Antibody Fv variants against a Pseudoalteromonas fimbrial protein

The target is a fimbrial protein from Pseudoalteromonas: MNKIKFLTLLLAFSGTVNASCNKYACEGVSNVVFSSVVATTDEVKIKFHEGTDATLSCSLDNDNAALLNSQSANYRNMQSMLLTAIAANLPIALKFDNTSPICEVESIEVKVVE

The starting Fv, with each chain numbered sequentially (H: marks heavy, L: marks light, and target residues have no prefix): VH: EVQLVQSGAEVKKPGSSVKVSCKASGGTGRYYLISWVRQAPGQGLEWMGVIIPTYGRTNYAQKFQGRVTITADESTSTAYMELSSLRSEDTAVYYCARTEGAGGVFSYWGQGTLVTVSS VL: NFMLTQPHSVSESPGKTVTISCTRSSGSIGDDYVQWYQQRPGSAPTTVIYEDSKRPSGVPDRFSGSIDSSSNSASLTISGLKTEDEADYYCQSFLGAKYITVFGGGTKLTVL

Here is the predicted structure of the unmutated complex.
Amino acid sequence: MNKIKFLTLLLAFSGTVNASCNKYACEGVSNVVFSSVVATTDEVKIKFHEGTDATLSCSLDNDNAALLNSQSANYRNMQSMLLTAIAANLPIALKFDNTSPICEVESIEVKVVE
Amino acid sequence: EVQLVQSGAEVKKPGSSVKVSCKASGGTGRYYLISWVRQAPGQGLEWMGVIIPTYGRTNYAQKFQGRVTITADESTSTAYMELSSLRSEDTAVYYCARTEGAGGVFSYWGQGTLVTVSS
Amino acid sequence: NFMLTQPHSVSESPGKTVTISCTRSSGSIGDDYVQWYQQRPGSAPTTVIYEDSKRPSGVPDRFSGSIDSSSNSASLTISGLKTEDEADYYCQSFLGAKYITVFGGGTKLTVL
């Protein structure tokens, strides 16, 4: 079956570079970690690229998105850091709340240099 | 404390369907998962599928794909599992289980519902 | 998908230590959290270990969980065995992003 070798080579040809994720965190340059940020009436969602979530122990929603944890005392600061990282495509690390079965971001680290 | 109370035992004929309910009481978390797990007599635990009630998102074990439907009604705190085209090998105790933490641990289990498919 | 393989049965004397293995068939055991459940006849399962090695409140510290990446397995160890520990034990992995649960086949522990 020639498709097996082609499929392997196709994965190697992918222009999408996935974030580095483990069970409870994802990191990488911003446009590699997520594809969009969506603000709704009640929440801010961080939409991930397909495949980014492979090792996460929390669950993403139907849009492949995590929630910014609105119960954090630093919720507004985290929003500002997120938007800053997007604007300048900075390296970012997202850590998820390990007491939640769904993916809720509880901390954001923005790095000055890759 | 979360308590999960399931509907009563059922006796069904082959080819019919069964719908088991799982009503939660207690519990204040906004987000949780409800899984359905069955156990045939003398056998191990078999995961059937899951729902995230807030999102309405489901996933089913491949073995049950096309025969199982899992739903939830948040207004009544009740999840449902419907299994169609019943066969004698579907005779089992059906459990609902709830996850409230990361990592997929089933923190709370219902008492189980015996479904008997008689020939 | 992968399978989790457990021994069908194990037995040991009261006061001794038993280890129940849970071997993952593909992918790394460390990629996904492992839980352990105890089930007595006629009852629903209860959690004895979650997230590889954590104990819920009320579970004695003689229950411990561990991961061994070299054998691609998880282990439940019960020290100071008591007759009340006689039960079926199941390991479980959860692929969180895909909402998939995998159970081991179960191990019957006999305390003689």

All structures and binding effects here are predictions from modelled interfaces, not measurements.

1. L:Gly96 to Val is predicted to bind far more weakly than the start, which remains the working design. The backbone of this CDR-L3 glycine hydrogen-bonds to Ser59. The variant has no reliable binding geometry, but a branched side chain may crowd that close approach.

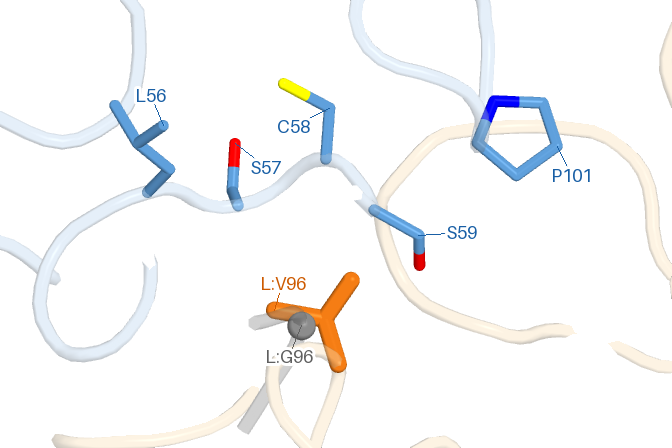
L:Gly96 to Val, with the old residue in gray, the new in orange, and target residues Leu56 through Ser59 and Pro101 in blue. Here and below, any dashes link polar atoms that lie close in one sampled model; the text goes by what most predictions agree on, which may be fewer bonds.

2. H:Ile52 to Met is expected to reduce affinity and is dropped. In CDR-H2, the isoleucine only grazes Ser59, Leu60 and Ile102. The methionine variant cannot be placed with confidence, so any advantage of the shorter, stiffer side chain is an inference.

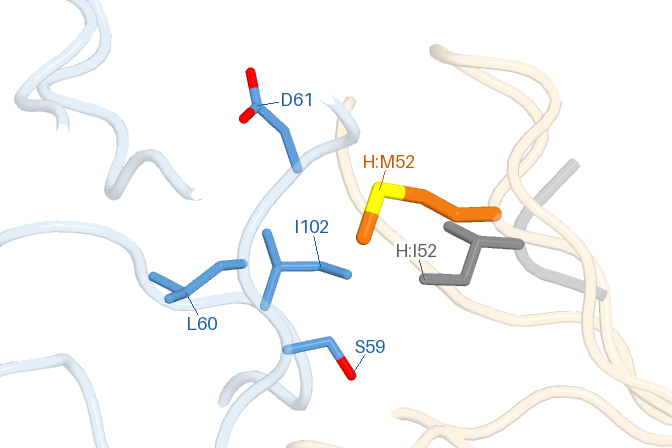
H:Ile52 to Met near Ser59, Leu60 and Ile102.

3. Together, H:Tyr31 to Lys and L:Phe94 to Asp weaken predicted binding, and neither is kept. The CDR-H1 tyrosine lies against Leu67, Ile102 and Glu104, while the CDR-L3 phenylalanine brushes Ser57 and Ser59. Trading rings for charges may cost packing, but the new arrangement is uncertain and the two effects cannot be separated.

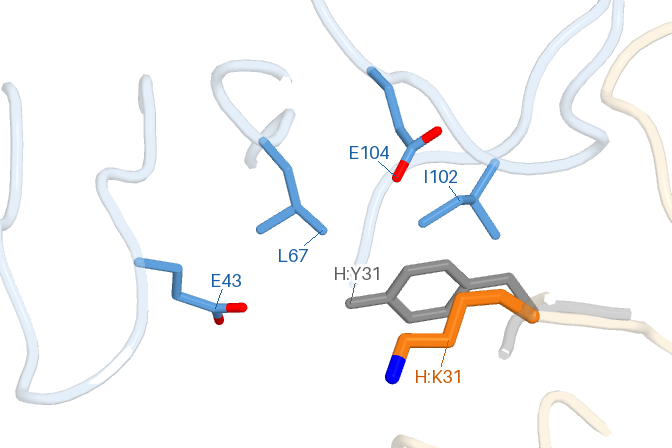
H:Tyr31 to Lys, laid onto the earlier design's pose beside Leu67, Ile102 and Glu104.

4. With H:Ile52 to Gly and H:Gly103 to Tyr, the Fv is predicted to bind much more weakly, so the working design stands. H:Gly103, in CDR-H3, shares a backbone-to-backbone hydrogen bond with Ser57. No dependable complex emerges for the variant. A ring may not fit there, although removing the H:Ile52 side chain could also contribute.

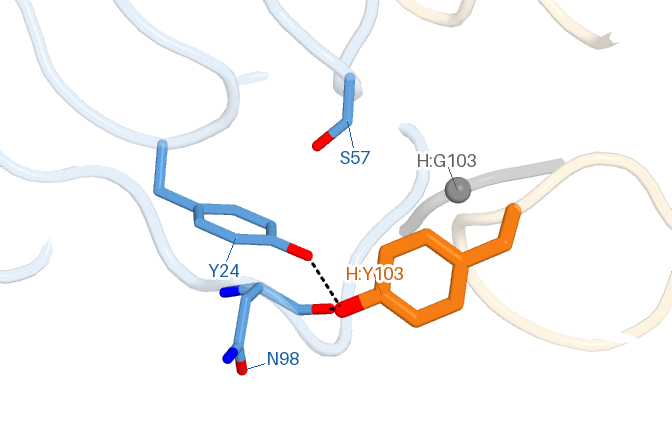
H:Gly103 to Tyr with Tyr24, Ser57 and Asn98.

5. H:Tyr55 to Phe and L:Tyr33 to Phe are jointly expected to enhance affinity, and both enter the working design. Each removes a hydroxyl and keeps the ring. H:Phe55, in CDR-H2, preserves packing against Asp61 and Ile102 and a backbone hydrogen bond to Asn62. L:Phe33, in CDR-L1, adds Tyr24 to its contacts with Lys23 and Ser57, and H:Ile52 now settles against Ile102. Snugger packing may explain the gain, but neither substitution can be credited alone.

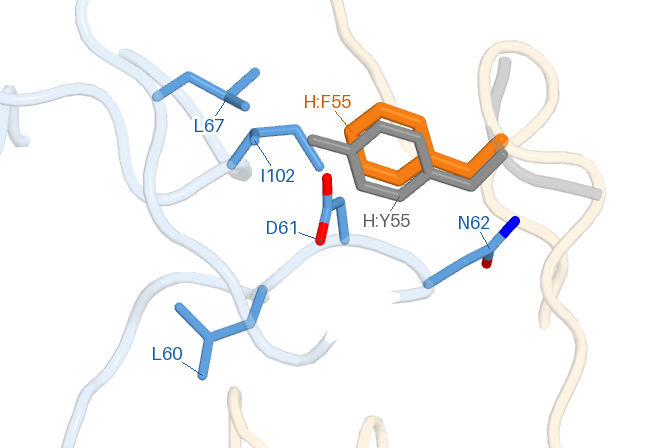
H:Tyr55 to Phe among Asp61, Asn62, Leu67 and Ile102.

6. L:Ala97 to Ser leaves predicted affinity about the same and is not carried forward. Either small residue rests against Asp53 from CDR-L3, and the added hydroxyl brings no evident benefit.

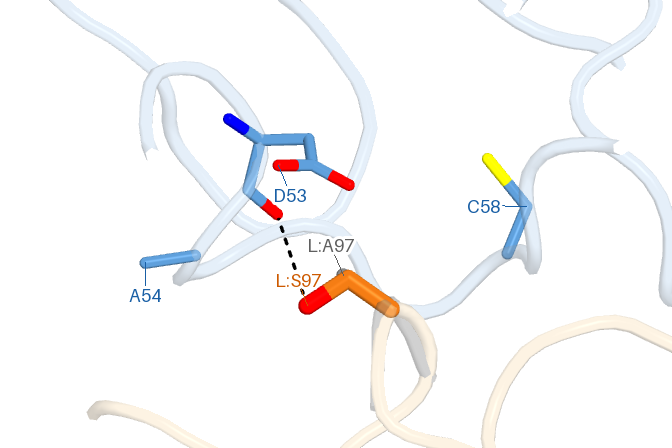
L:Ala97 to Ser beside Asp53, Ala54 and Cys58.

7. Pairing H:Arg30 to Ile with L:Gly96 to Leu is expected to reduce affinity sharply, and both are discarded. H:Arg30, in CDR-H1, only skims Glu43 and Asn69. In the working design, L:Gly96 hydrogen-bonds to the Leu56 backbone as well as to Ser59. The variant's placement is unresolved, but step 1 suggests that losing the glycine could be enough to explain the drop.

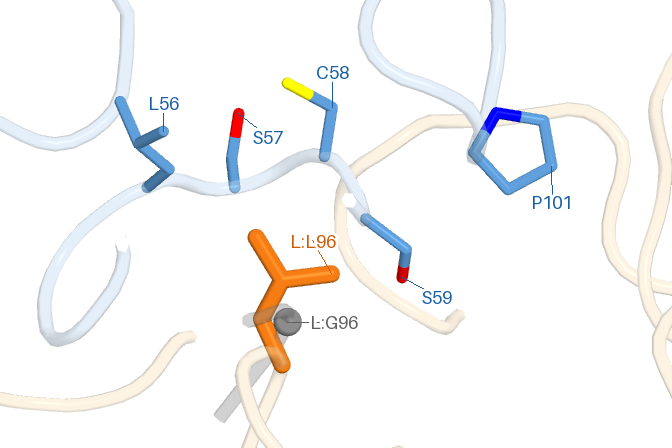
L:Gly96 to Leu alongside Leu56 through Ser59 and Pro101.

8. The variant with L:Asp32 to Asn is predicted to bind more tightly and becomes the working design. This CDR-L1 residue makes only glancing contact with Lys23 and Thr55, joined by Ala54 after the substitution. Asparagine removes a negative charge while keeping a similar shape, but these faint contacts do not explain the gain.

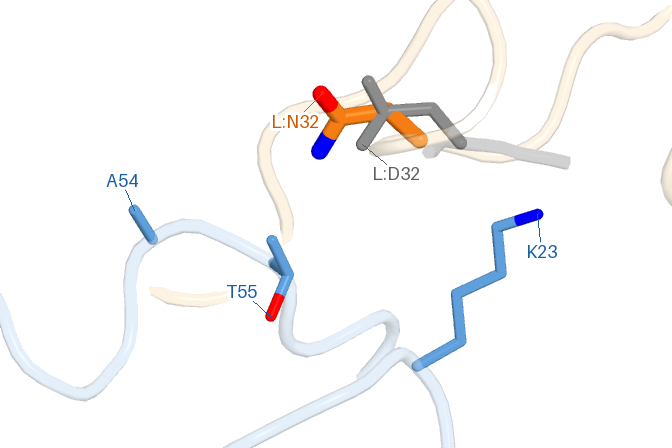
L:Asp32 to Asn near Lys23, Ala54 and Thr55.

9. H:Phe55 to Asn lowers expected affinity, so phenylalanine stays. The ring lies against Asp61, Leu67 and Ile102, whereas asparagine finds no lasting contact. Also lost are the packing of H:Ile52 against Ile102 and the hydrogen bonds from H:Arg57 and L:Gly96 to the backbones of Asp61 and Leu56, respectively. These wider losses may matter more than the ring itself.

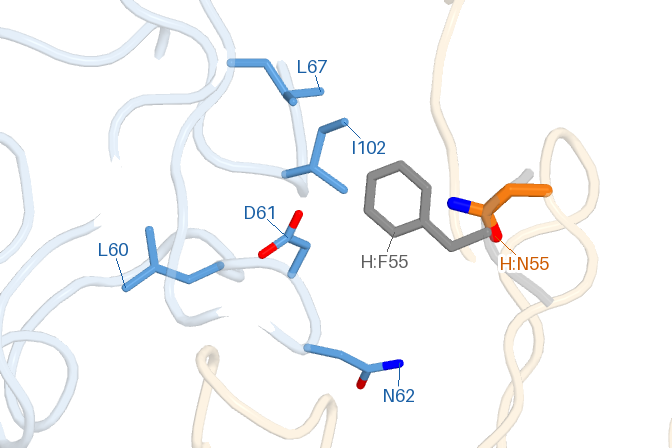
H:Phe55 to Asn with Asp61, Leu67 and Ile102.

10. Combining H:Phe55 to Gly with L:Tyr99 to Trp makes little difference to predicted binding, and neither is adopted. Glycine gives up the ring's contacts, and the salt bridge from L:Asp52 to Lys23 disappears. In CDR-L3, tryptophan keeps the packing against Ser59 and adds a hydrogen bond to the Leu60 backbone. That may offset the losses, or glycine may be better tolerated than asparagine.

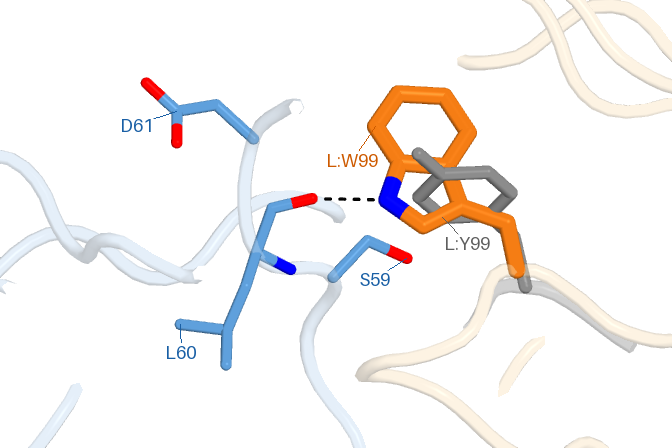
L:Tyr99 to Trp beside Ser59, Leu60 and Asp61.

11. Expected affinity holds about level with L:Ala97 to Gly, and alanine is retained. By this step, alanine contacts Asp53 and Leu60 and shares a backbone hydrogen bond with Cys58. Glycine merely brushes Leu56 and Cys58, so the contacts do not account for the neutral result.

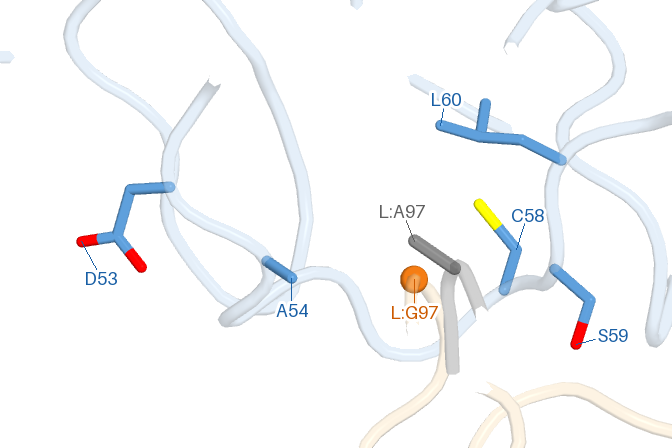
L:Ala97 to Gly near Asp53, Cys58 and Leu60.

12. H:Tyr31 to Met is predicted to bind far more weakly and is set aside. Tyrosine spans Pro101, Ile102 and Glu104, while methionine keeps the first two and loses Glu104. A flexible hydrophobic chain seems a poor replacement for the broad ring and its polar tip, consistent with the loss in step 3.

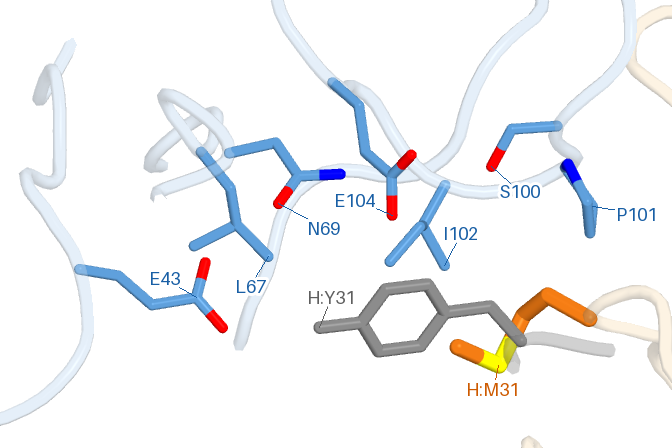
H:Tyr31 to Met facing Pro101, Ile102 and Glu104.

13. H:Arg57 to Lys with L:Asp31 to Leu is predicted to bind about as tightly as the working design, which is unchanged. In CDR-H2, lysine still meets Asn62 but loses arginine's packing against Asp61 and its hydrogen bond to that residue's backbone. In CDR-L1, leucine contacts Thr55 just as aspartate does. Both substitutions may be neutral, or their effects may cancel.

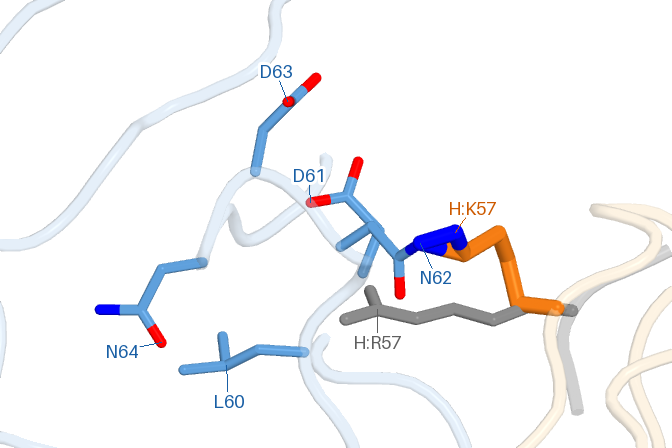
H:Arg57 to Lys along the stretch from Leu60 through Asn64.

14. H:Gly101 to Arg is expected to enhance affinity and is carried forward. The CDR-H3 glycine has only light contact with Asn98 through Pro101. Arginine lies against Thr99, and H:Phe55 gains contact with Leu60. With no new salt bridge evident, added packing is a likelier explanation than charge.

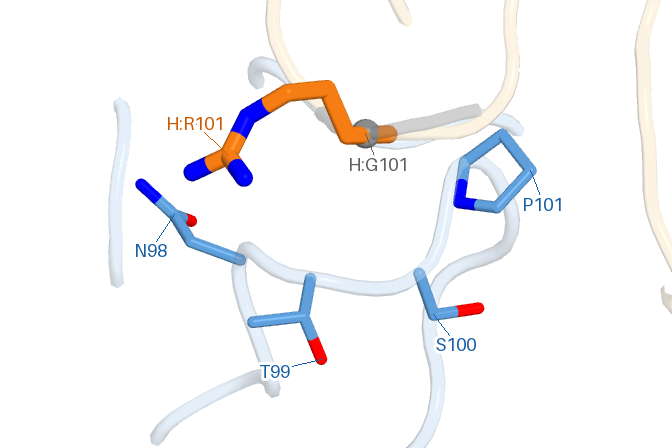
H:Gly101 to Arg beside Asn98, Thr99, Ser100 and Pro101.

15. L:Ala97 to Ser, made in this newer background, again leaves predicted binding essentially unchanged, and alanine stays. Serine keeps the Leu60 contact and the Cys58 backbone bond, while replacing packing against Asp53 with a hydrogen bond to its backbone. A new hydrogen bond may only repay the cost of taking a hydroxyl out of water.

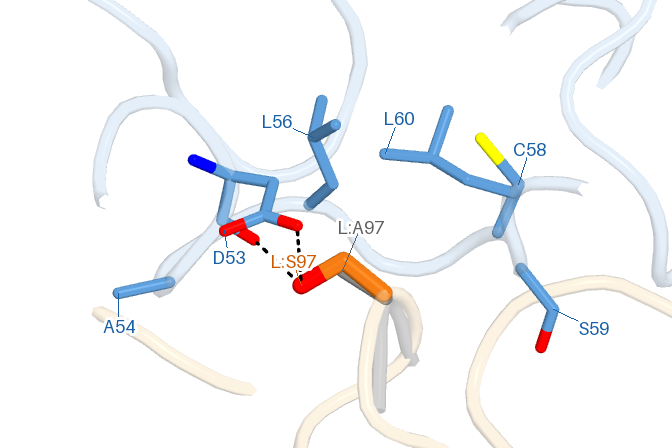
L:Ala97 to Ser with Asp53, Cys58 and Leu60.

16. With L:Tyr99 to Met, the Fv is predicted to bind more tightly, and the substitution is kept. Methionine maintains packing against Ser59 but gives up the hydrogen bond that tyrosine now makes to the Leu60 backbone. H:Arg57 also loses its packing against Asp61. A flexible side chain might fit more comfortably, but the contacts themselves do not explain the improvement.

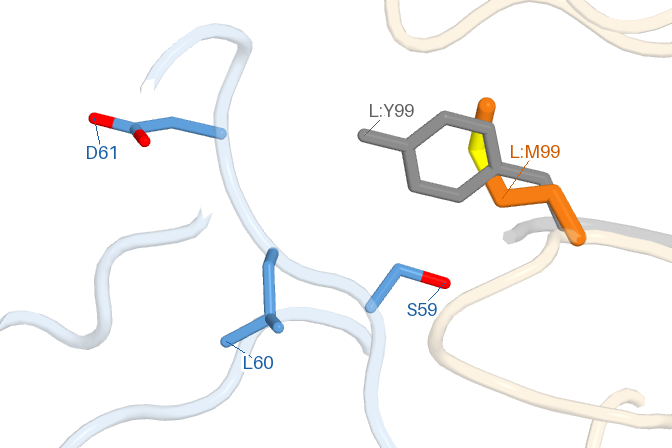
L:Tyr99 to Met next to Ser59, Leu60 and Asp61.

The best design of the series carries H:Tyr55 to Phe, H:Gly101 to Arg, L:Asp32 to Asn, L:Tyr33 to Phe and L:Tyr99 to Met. Its interface is modelled with confidence, and it is predicted to bind far more tightly than the start.

Its sequence: VH: EVQLVQSGAEVKKPGSSVKVSCKASGGTGRYYLISWVRQAPGQGLEWMGVIIPTFGRTNYAQKFQGRVTITADESTSTAYMELSSLRSEDTAVYYCARTERAGGVFSYWGQGTLVTVSS VL: NFMLTQPHSVSESPGKTVTISCTRSSGSIGDNFVQWYQQRPGSAPTTVIYEDSKRPSGVPDRFSGSIDSSSNSASLTISGLKTEDEADYYCQSFLGAKMITVFGGGTKLTVL

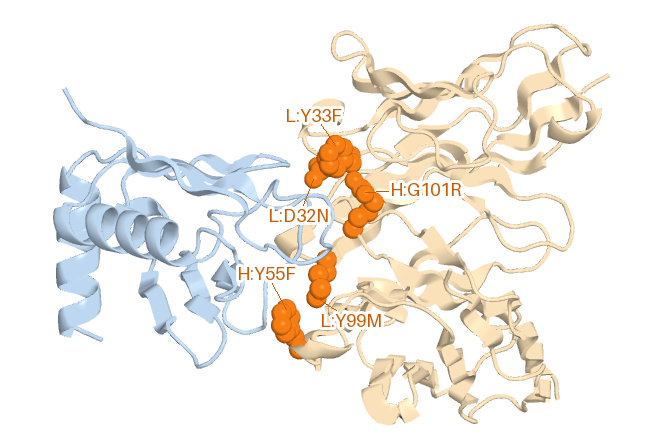
The whole final complex, with the target in pale blue, the binder in pale orange and side chains that differ from the start as orange spheres.

The predictions favor a binder that brings its backbone close to the target's loops. Small residues do this work: L:Gly96 hydrogen-bonds to Leu56 and Ser59, H:Gly103 to Ser57, and H:Ala102 to Asn98 and Ser100. L:Ala97 bonds to Cys58, though serine or glycine serves about equally well.

Around these, the predictions favor aromatic packing, with H:Tyr31 across Pro101, Ile102 and Glu104, H:Phe55 beside H:Ile52 at Ile102, and L:Phe33 against Lys23, Tyr24 and Ser57. They also prefer H:Arg101 against Thr99, a neutral L:Asn32 at the edge and L:Met99 against Ser59. H:Arg57 and L:Asp52 supply polar contacts, although no step tests either alone.

The clearest things to avoid are added bulk at L:Gly96 and loss of the H:Tyr31 ring. Methionine in place of H:Ile52 and asparagine in place of H:Phe55 are also disfavored. A large residue at H:Gly103 is suspect, but that evidence comes only from a paired substitution.